# A minibinder at the helix and loops of a flavodoxin related protein

Target, a flavodoxin related protein from Methanobacteriales: MKTLIVYYSRTGVTKGIAEEISHSLDCDIEEILDKENRSGIIGYIKSGYETVRNKVSEIEPPKNDLSNYELLIIGTPVWAGKMAVPVKTYIEQNRDKIPNLACFCTCGGTGIDGTLNGIAESAQVTPLASFGLKAPELKNGSYSSTIEKFIENIS

Starting minibinder, 70 residues: QFDIDKLDPDVQRFYRKAARLYKRMRKAGAPLDKDFVRKFFKGLPLPIEEDELEEALRQFKETGPELENI

Predicted starting complex, target first:
């Protein structure tokens, strides 16, 4: 399937996982570019508040036309047990163009299932595969088998 | 370049609440540590995960004075 990975990453963690999948699939990859300033403790508080209140934000227009792809892979950090606000914004703006779906998230501790379910619900598409990674796995790099299984399930 | 007065009114109220809480905890002598971060986020409230405490604490140490000016 012609595949596009679309992800948001504040600290680079989600980006690293997205790049690993992109290299394994040799597929196109795009970062969601957030127009909001989220730096510092004020930005941290803003991001948490917006997530809890189910807000959307402003993002740069997508560079890739999703209608040219057969599979979308969405990557997000977990924010307050949900997808990051820029990811929610992307899904809502492009919902009618979403083809087959797969998704992943990176989290500090909890909220993987709620985040993955929330993506599927917002996209109105059942994913072919999904996974989440927690901080210990991310720190020690023990996620290659998880990514390999994910790739097998979408192939 | 943060300007609270240009934000939506509900966001302004939340930031002012956050700033008041920060100032009270600092005036009470609470040291800037992970327990400070837990109590701060619980008092807002906003959820925070245990593995997020280290990053949030770093942000407090680096940019916490921004809250003192609200």
């Amino acid at each position: 399937m012609k595949t596009l990975i679309v992800y948001y990453s504040r600290t680079g963690v989600t980006k690293g996982i997205a790049e690993e999948i992109s290299h394994s699939l040799d597929c196109d990859i795009e970062e969601i570019l957030d127009k909001e300033n989220r730096s510092g403790i004020i930005g941290y508080i803003k991001s948490g508040y917006e997530t809890v209140r189910n807000k959307v934000s402003e993002i740069e227009p997508p560079k890739n036309d999703l209608s040219n792809y057969e599979l979308l892979i969405i990557g997000t950090p977990v924010w307050a047990g949900k997808m990051a606000v820029p990811v929610k914004t992307y899904i809502e703006q492009n919902r009618d163009k979403i083809p087959n779906l797969a998704c992943f998230c990176t989290c500090g501790g909890t909220g993987i299932d709620g985040t993955l379910n929330g993506i599927a619900e917002s996209a109105q598409v059942t994913p072919l595969a999904s996974f989440g990674l927690k901080a210990p796995e991310l720190k020690n790099g023990s996620y290659s088998s998880t990514i390999e299984k994910f790739i097998e399930n979408i192939s | 370049q943060f300007d609270i007065d240009k934000l939506d009114p509900d966001v302004q109220r939340f930031y002012r609440k956050a700033a008041r809480l920060y100032k009270r905890m600092r005036k009470a002598g609470a040291p800037l540590d992970k327990d400070f971060v837990r109590k701060f986020f619980k008092g807002l409230p906003l959820p925070i995960e245990e593995d997020e405490l280290e990053e949030a604490l770093r942000q407090f140490k680096e940019t916490g004075p921004e809250l003192e000016n609200i």

The site centred on a target helix presenting I41, I42, Y44, I45 and Y49, a largely hydrophobic surface with K46 and K55 at its edge. One target loop led into this helix through G40, and another ran through G108, G109 and T110. The binder laid its first helix against target I45 and Y49, its second against target Y44 and I45, and its third along a path from target G108 to I41.

All structures and binding changes described here were computed predictions, with nothing measured at the bench. Each variant was made from the template, the best design up to that point. Residues below belong to the binder unless marked as the target's.

## The hydrophobic centre and its margins

With E55->V/L67->A, both in helix 3, the modelled interaction got weaker. E55 had only grazed target Y44, whereas L67 had rested on target I41 and I45. The variant could not be placed reliably. Alanine probably covered those isoleucines too poorly, although valine, a poor helix former, may have contributed.

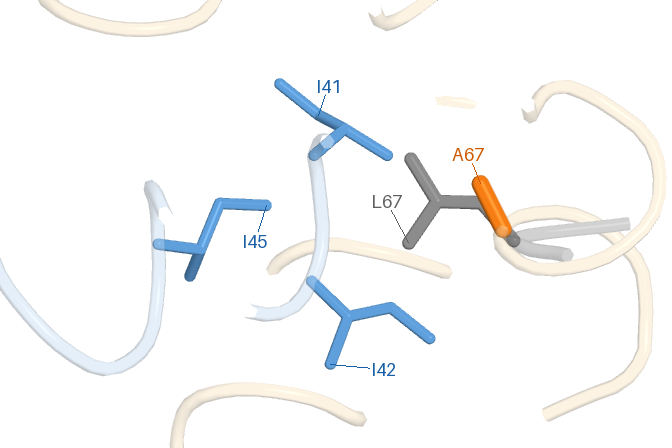
L67->A, with the old side chain in gray, the new one in orange and target I41, I42 and I45 in blue. These views use one predicted model apiece and draw its polar contacts as dashes; a bond that most other predictions lack is treated as absent in the text.

D5->S left the modelled interaction essentially unchanged and was not kept. Neither side chain made a lasting target contact from this spot in the N-terminal loop. Elsewhere, E52 lost its hydrogen bond to target Y44, while E55 and L67 picked up some packing.

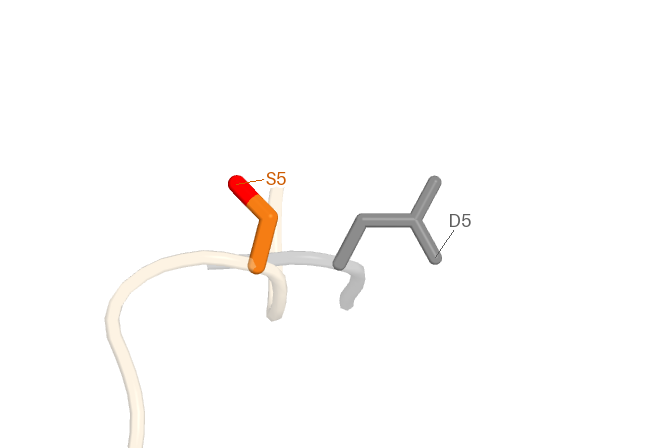
D5->S, with no target residue near enough to draw.

F60->L, in helix 3, weakened the modelled interaction. The phenyl ring had lain against target I41, and with leucine no dependable pose emerged. Hydrophobicity alone was apparently insufficient, and the ring's size or flat shape may have mattered.

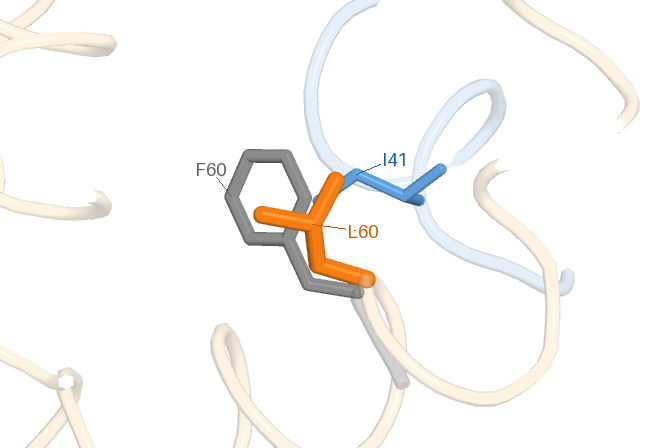
F60->L beside target I41.

The modelled interaction was also weaker after L46->F/E52->R. L46, in the loop before helix 3, had fitted against target I45 and G48, and E52 had hydrogen-bonded to target Y44. The new pose was uncertain, so crowding by the ring and disruption by the reversed charge both remained possible.

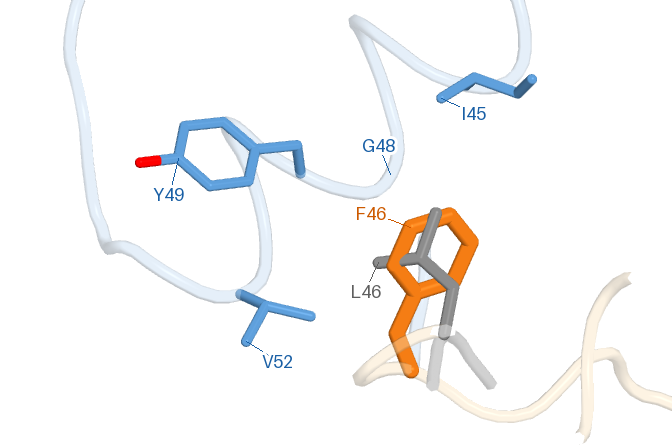
L46->F among target I45, G48, Y49 and V52.

L46->I/F60->Y gave a weaker modelled interaction, again without a trustworthy pose. Isoleucine moved the branch point of the side chain that had met target I45 and G48, and tyrosine added a hydroxyl to the ring that had met target I41. At least one position seemed sensitive to fine differences in shape or polarity.

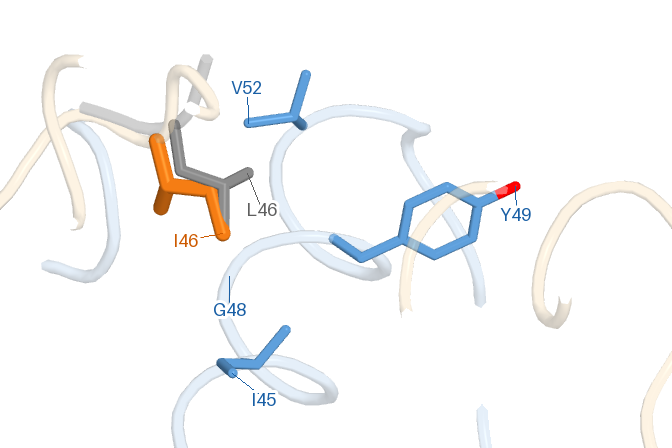
L46->I with target I45, G48, Y49 and V52.

## The target's flanking loops

D51->Y, near the start of helix 3, strengthened the modelled interaction and became the template. Aspartate had touched target G108 and hydrogen-bonded to the backbone of target G109, whereas tyrosine lay across both. Glycines leave their backbone exposed, which probably suited a flat ring. E49 also gained packing and a backbone hydrogen bond at target T110, and L46 reached target Y49, though P47 left target A80.

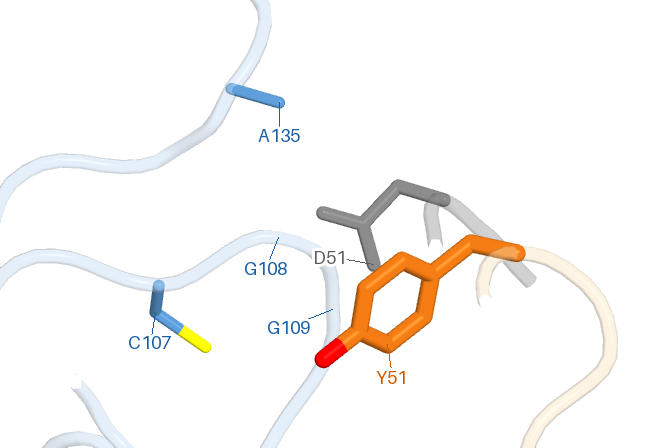
D51->Y near target C107, G108, G109 and A135.

L7->D/Y51->D made little difference to the modelled interaction, so the template stayed. In the N-terminal loop, L7 had hardly reached target K46, while D7 formed a salt bridge with it, albeit near the like charges of target E36 and E50. D51 touched target G108 but no longer G109. A gain at position 7 may have offset the loss of the ring.

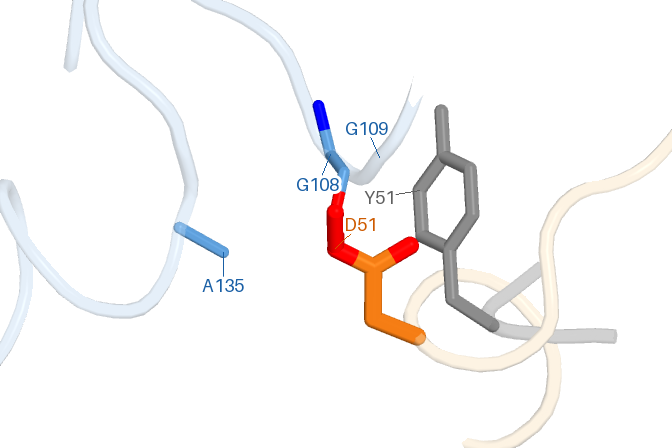
Y51->D beside target G108, G109 and A135.

With F2->Y/Q59->L the modelled interaction grew stronger, and both mutations were carried forward. Near the N-terminus, F2 had contacted only target I42. Y2 added packing on target N37 and G43, with hydrogen bonds to target N37 and the backbone of target S39 and G43. In helix 3, L59 gave up glutamine's hydrogen bond to the backbone of target G40, but extended the packing from target G40 and I41 to Y44. Either mutation could have supplied the gain.

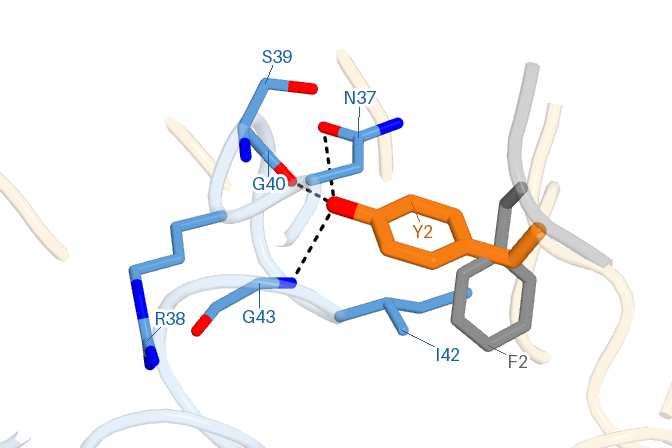
F2->Y against target N37, S39, I42 and G43.

Y51->T/T63->F made the modelled interaction much weaker and left the pose unresolved. Threonine removed the ring from target G108 and G109. Farther along helix 3, T63 had sat against target G40 and hydrogen-bonded to the backbone of target I41, a bond that a phenyl group cannot make. Both ends of the helix may therefore have lost their hold.

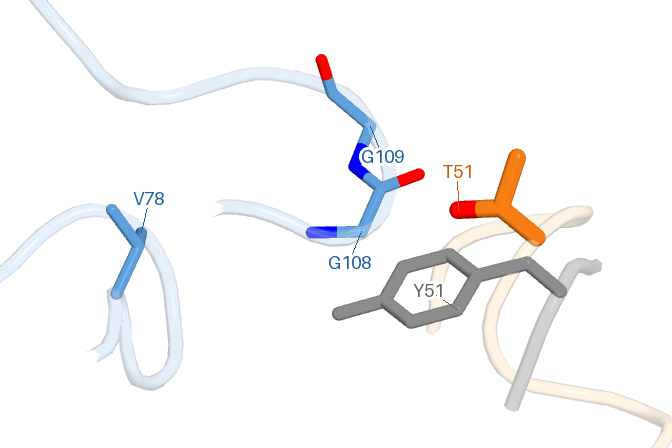
Y51->T near target V78, G108 and G109.

After P45->K/L59->Q, the modelled interaction was far weaker. Loop position 45 had no persistent target contact before or after. Q59 recovered its bond to the backbone of target G40 but let go of target Y44, and Y2 lost its hydrogen bonds. Poorer packing at 59 could explain this, but so could a loop loosened by losing its proline.

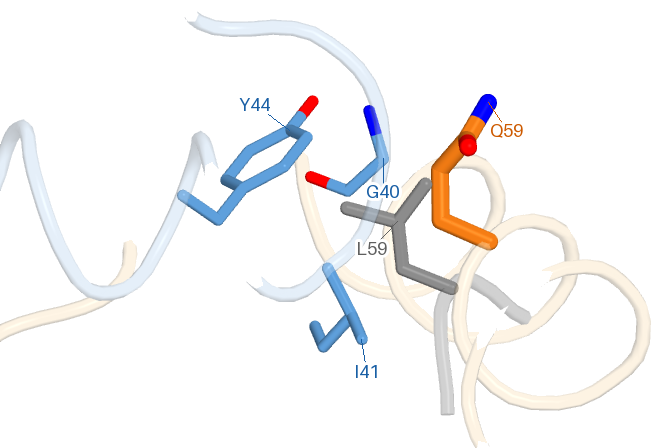
L59->Q beside target G40, I41 and Y44.

Y2->M/T63->V sharply weakened the modelled interaction. Both mutations removed a hydroxyl from a residue that had hydrogen-bonded near the start of the target helix. Those bonds were a plausible loss, but there was no credible pose to inspect, and the two effects could not be separated.

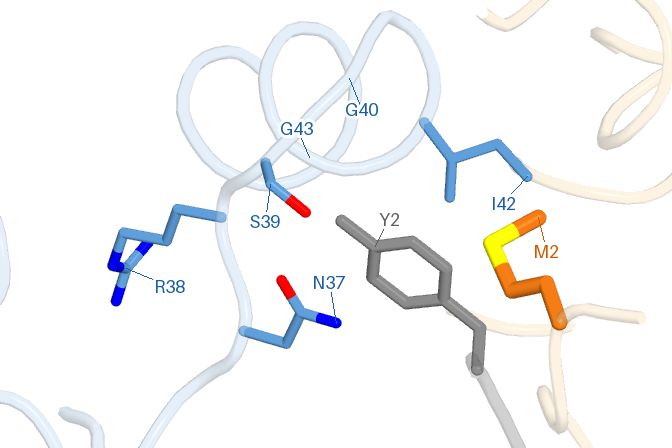
Y2->M near target N37, S39, I42 and G43, with the variant laid onto the earlier design's pose.

## Along the target helix and its charged edge

A18->Y/E52->I produced a much weaker modelled interaction. A18, in helix 1, had just brushed target I45, and E52 had hydrogen-bonded to target Y44. The variant's placement was unreliable. Tyrosine may have been too large for the space, and an isoleucine side chain could not have kept the hydrogen bond.

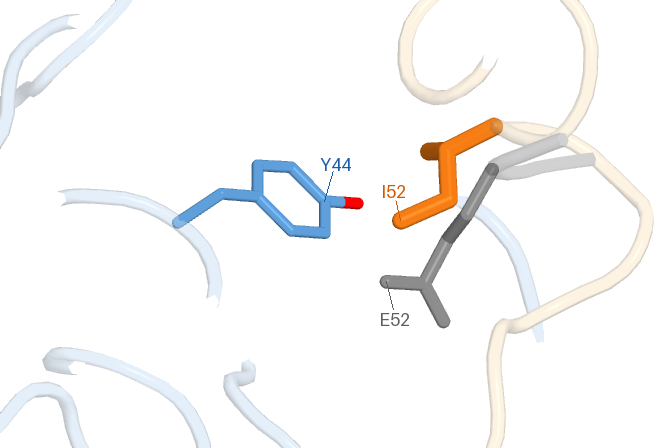
E52->I beside target Y44, with the variant superposed on the earlier design's pose.

Y51->D on its own weakened the modelled interaction. Aspartate regained the hydrogen bond to the backbone of target G109, but its packing was confined to target G108, and the distant Y2 lost its hydrogen bonds. A new salt bridge from D8 to target K55 evidently did not compensate. This reversal supported the idea that covering the glycines was worth more than bonding to one.

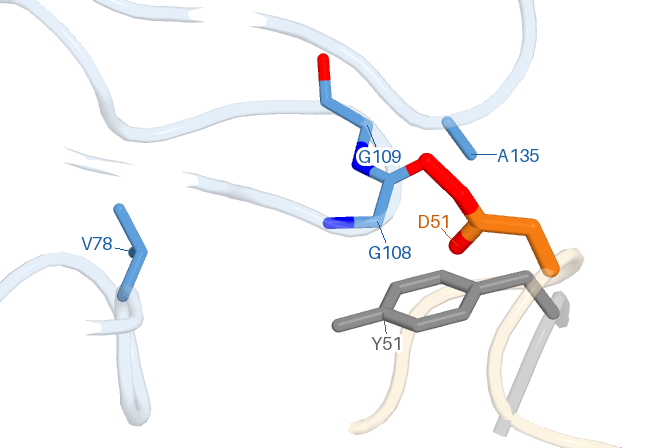
Y51->D with target V78, G108, G109 and A135.

L7->D/Y15->Q made the modelled interaction stronger, and this variant took over as the template. L7 had made no consistent contact, whereas D7 lay against target K46 and formed a salt bridge with it, despite nearby target E36. In helix 1, Q15 kept tyrosine's contact with target I42 but released target K46. D8 and D10 also gained contacts with target K55.

Better pairing of acids with these lysines was a likely cause, though neither mutation was tested alone. Y2 lost its earlier hydrogen bonds here too, and was left with one to the backbone of target N37, so that particular network appeared dispensable.

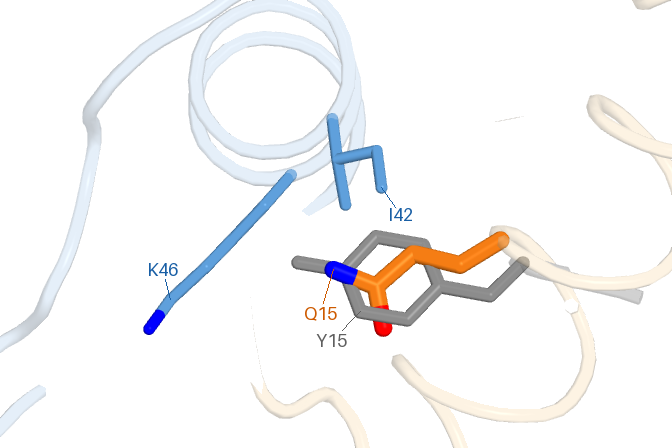
Y15->Q beside target I42 and K46.

The modelled interaction held about level with P47->I/E55->Q, which was not adopted. I47 lost the loop's contact with target V52, and Q55 exchanged a salt bridge to target R10 for a glancing touch on target Y44. Neither original contact seemed to contribute much.

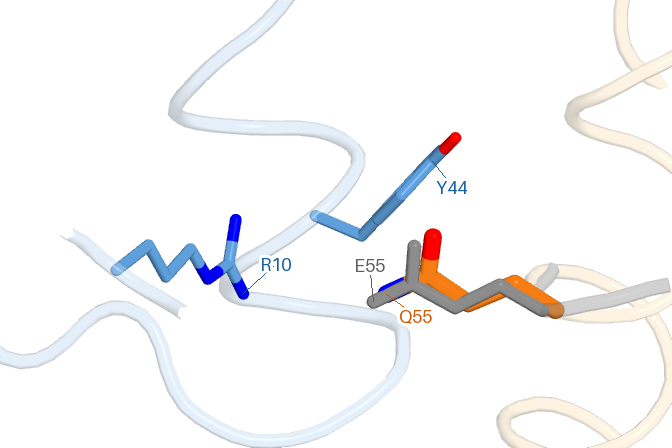
E55->Q near target R10 and Y44.

## Around the start of the target helix

T63->V alone left the modelled interaction far weaker. Valine is nearly threonine's size, with a methyl in place of the hydroxyl. It touched target I41, but the hydrogen bond to that residue's backbone was gone. The binder shifted, loosening D10 from target K55 and E49 from target T110. Backbone amides in a helix's first turn lack partners within the helix, so T63 probably capped one and thereby helped position the whole binder.

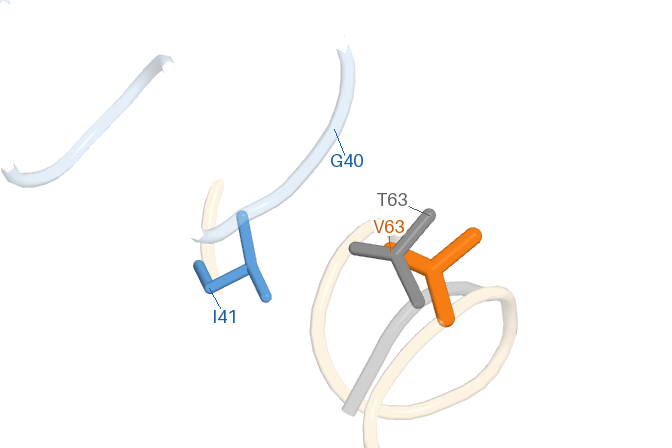
T63->V at target G40 and I41, with the old binder laid onto the new pose.

With Y2->F/L46->M, the modelled interaction got weaker. F2 stayed against target N37 and I42 and reached S39, but lost the backbone hydrogen bond and the contact with target G43. M46 kept target I45 and G48 while trading target Y49 for Y44. The missing hydroxyl, the more flexible methionine, or both may have been responsible.

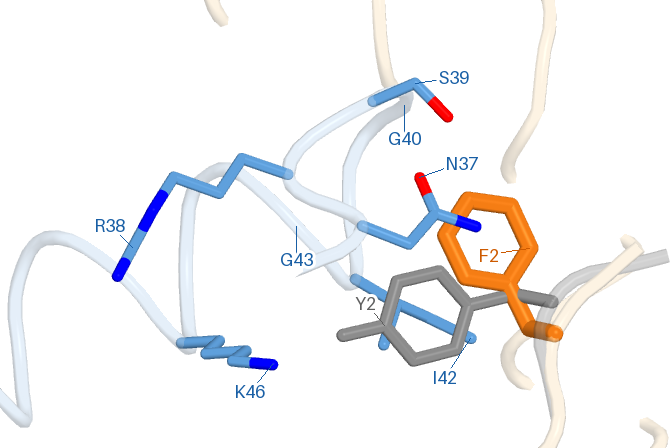
Y2->F among target N37, S39, I42 and G43.

E52->K/L59->W greatly weakened the modelled interaction. K52 lost the hydrogen bond to target Y44 and only skimmed that residue and target V78. W59 kept all of leucine's partners and added target R10, so wider contact was no guarantee of improvement. The charge reversal may have been costly, or the indole too bulky for a good fit.

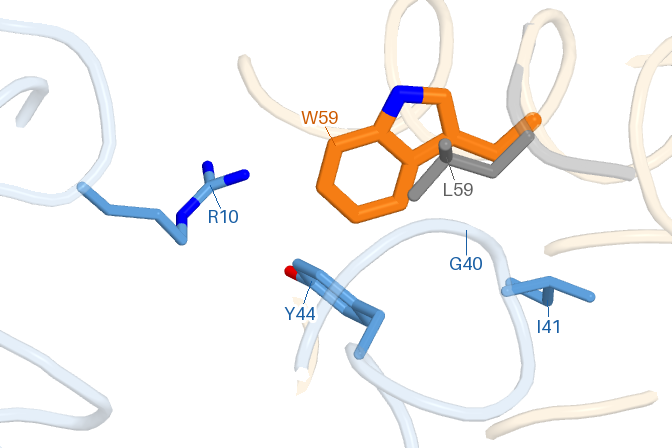
L59->W with target R10, G40, I41 and Y44.

For Y2->F/Y51->D, the modelled interaction came out much weaker. F2 lacked the bond to the backbone of target N37, D51 replaced ring packing on target G109 with a backbone hydrogen bond, and E49 lost part of its hold on target T110. The drop exceeded that for Y51->D alone, suggesting a contribution from the Y2 hydroxyl, although the templates differed.

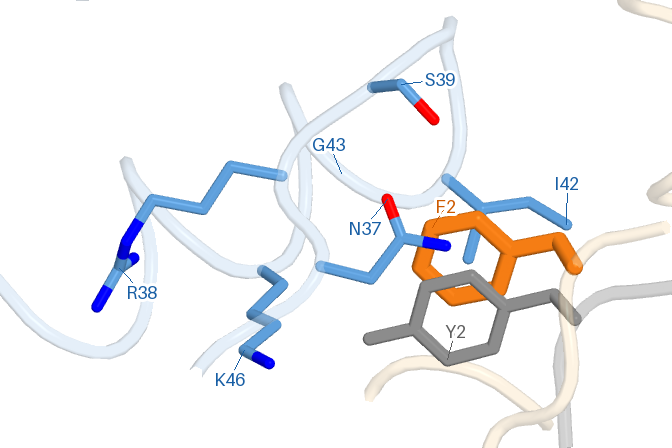
Y2->F near target N37, I42, G43 and K46.

## The whole interface

The best design carried F2->Y/L7->D/Y15->Q/D51->Y/Q59->L. Its modelled interaction was far stronger than the starting design's, and its interface was predicted with confidence.

Its sequence: QYDIDKDDPDVQRFQRKAARLYKRMRKAGAPLDKDFVRKFFKGLPLPIEEYELEEALRLFKETGPELENI

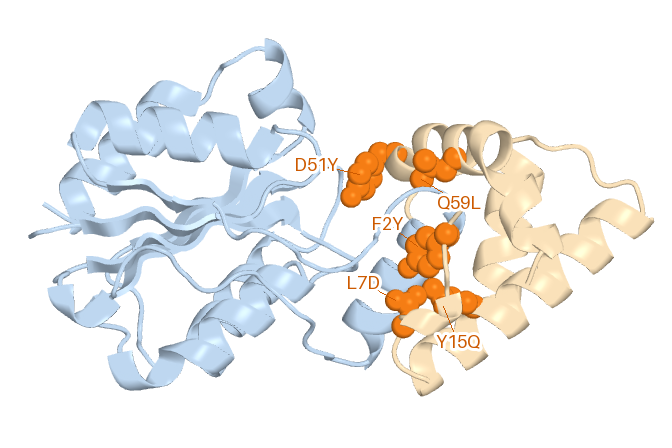
The final complex, with the target in pale blue, the binder in pale orange and side chains that differ from the start as orange spheres.

The predictions favoured a closely fitted hydrophobic cover for target I41, Y44, I45 and Y49, supplied by F14, F40, F41, L46, L59, F60 and L67. Single mutations gave the clearest preferences: phenylalanine at 60 against target I41, threonine at 63 to hydrogen-bond to that residue's backbone, and tyrosine at 51 across target G108 and G109.

With less certainty, because the mutations came in pairs, they favoured tyrosine at 2 by target N37, leucine at 46 and 59, glutamate at 52 facing target Y44, and aspartate at 7 together with glutamine at 15. In that arrangement, D7, D8 and D10 met target K46 and K55. Positions 5, 47 and 55 appeared more tolerant.

The changes to avoid, according to the predictions, were removing the hydroxyl at 63 and giving up the rings at 51 or 60. Variants with a positive or hydrophobic residue at 52, or a bulky aromatic at 18, 46, 59 or 63, also fared poorly, though always alongside another mutation.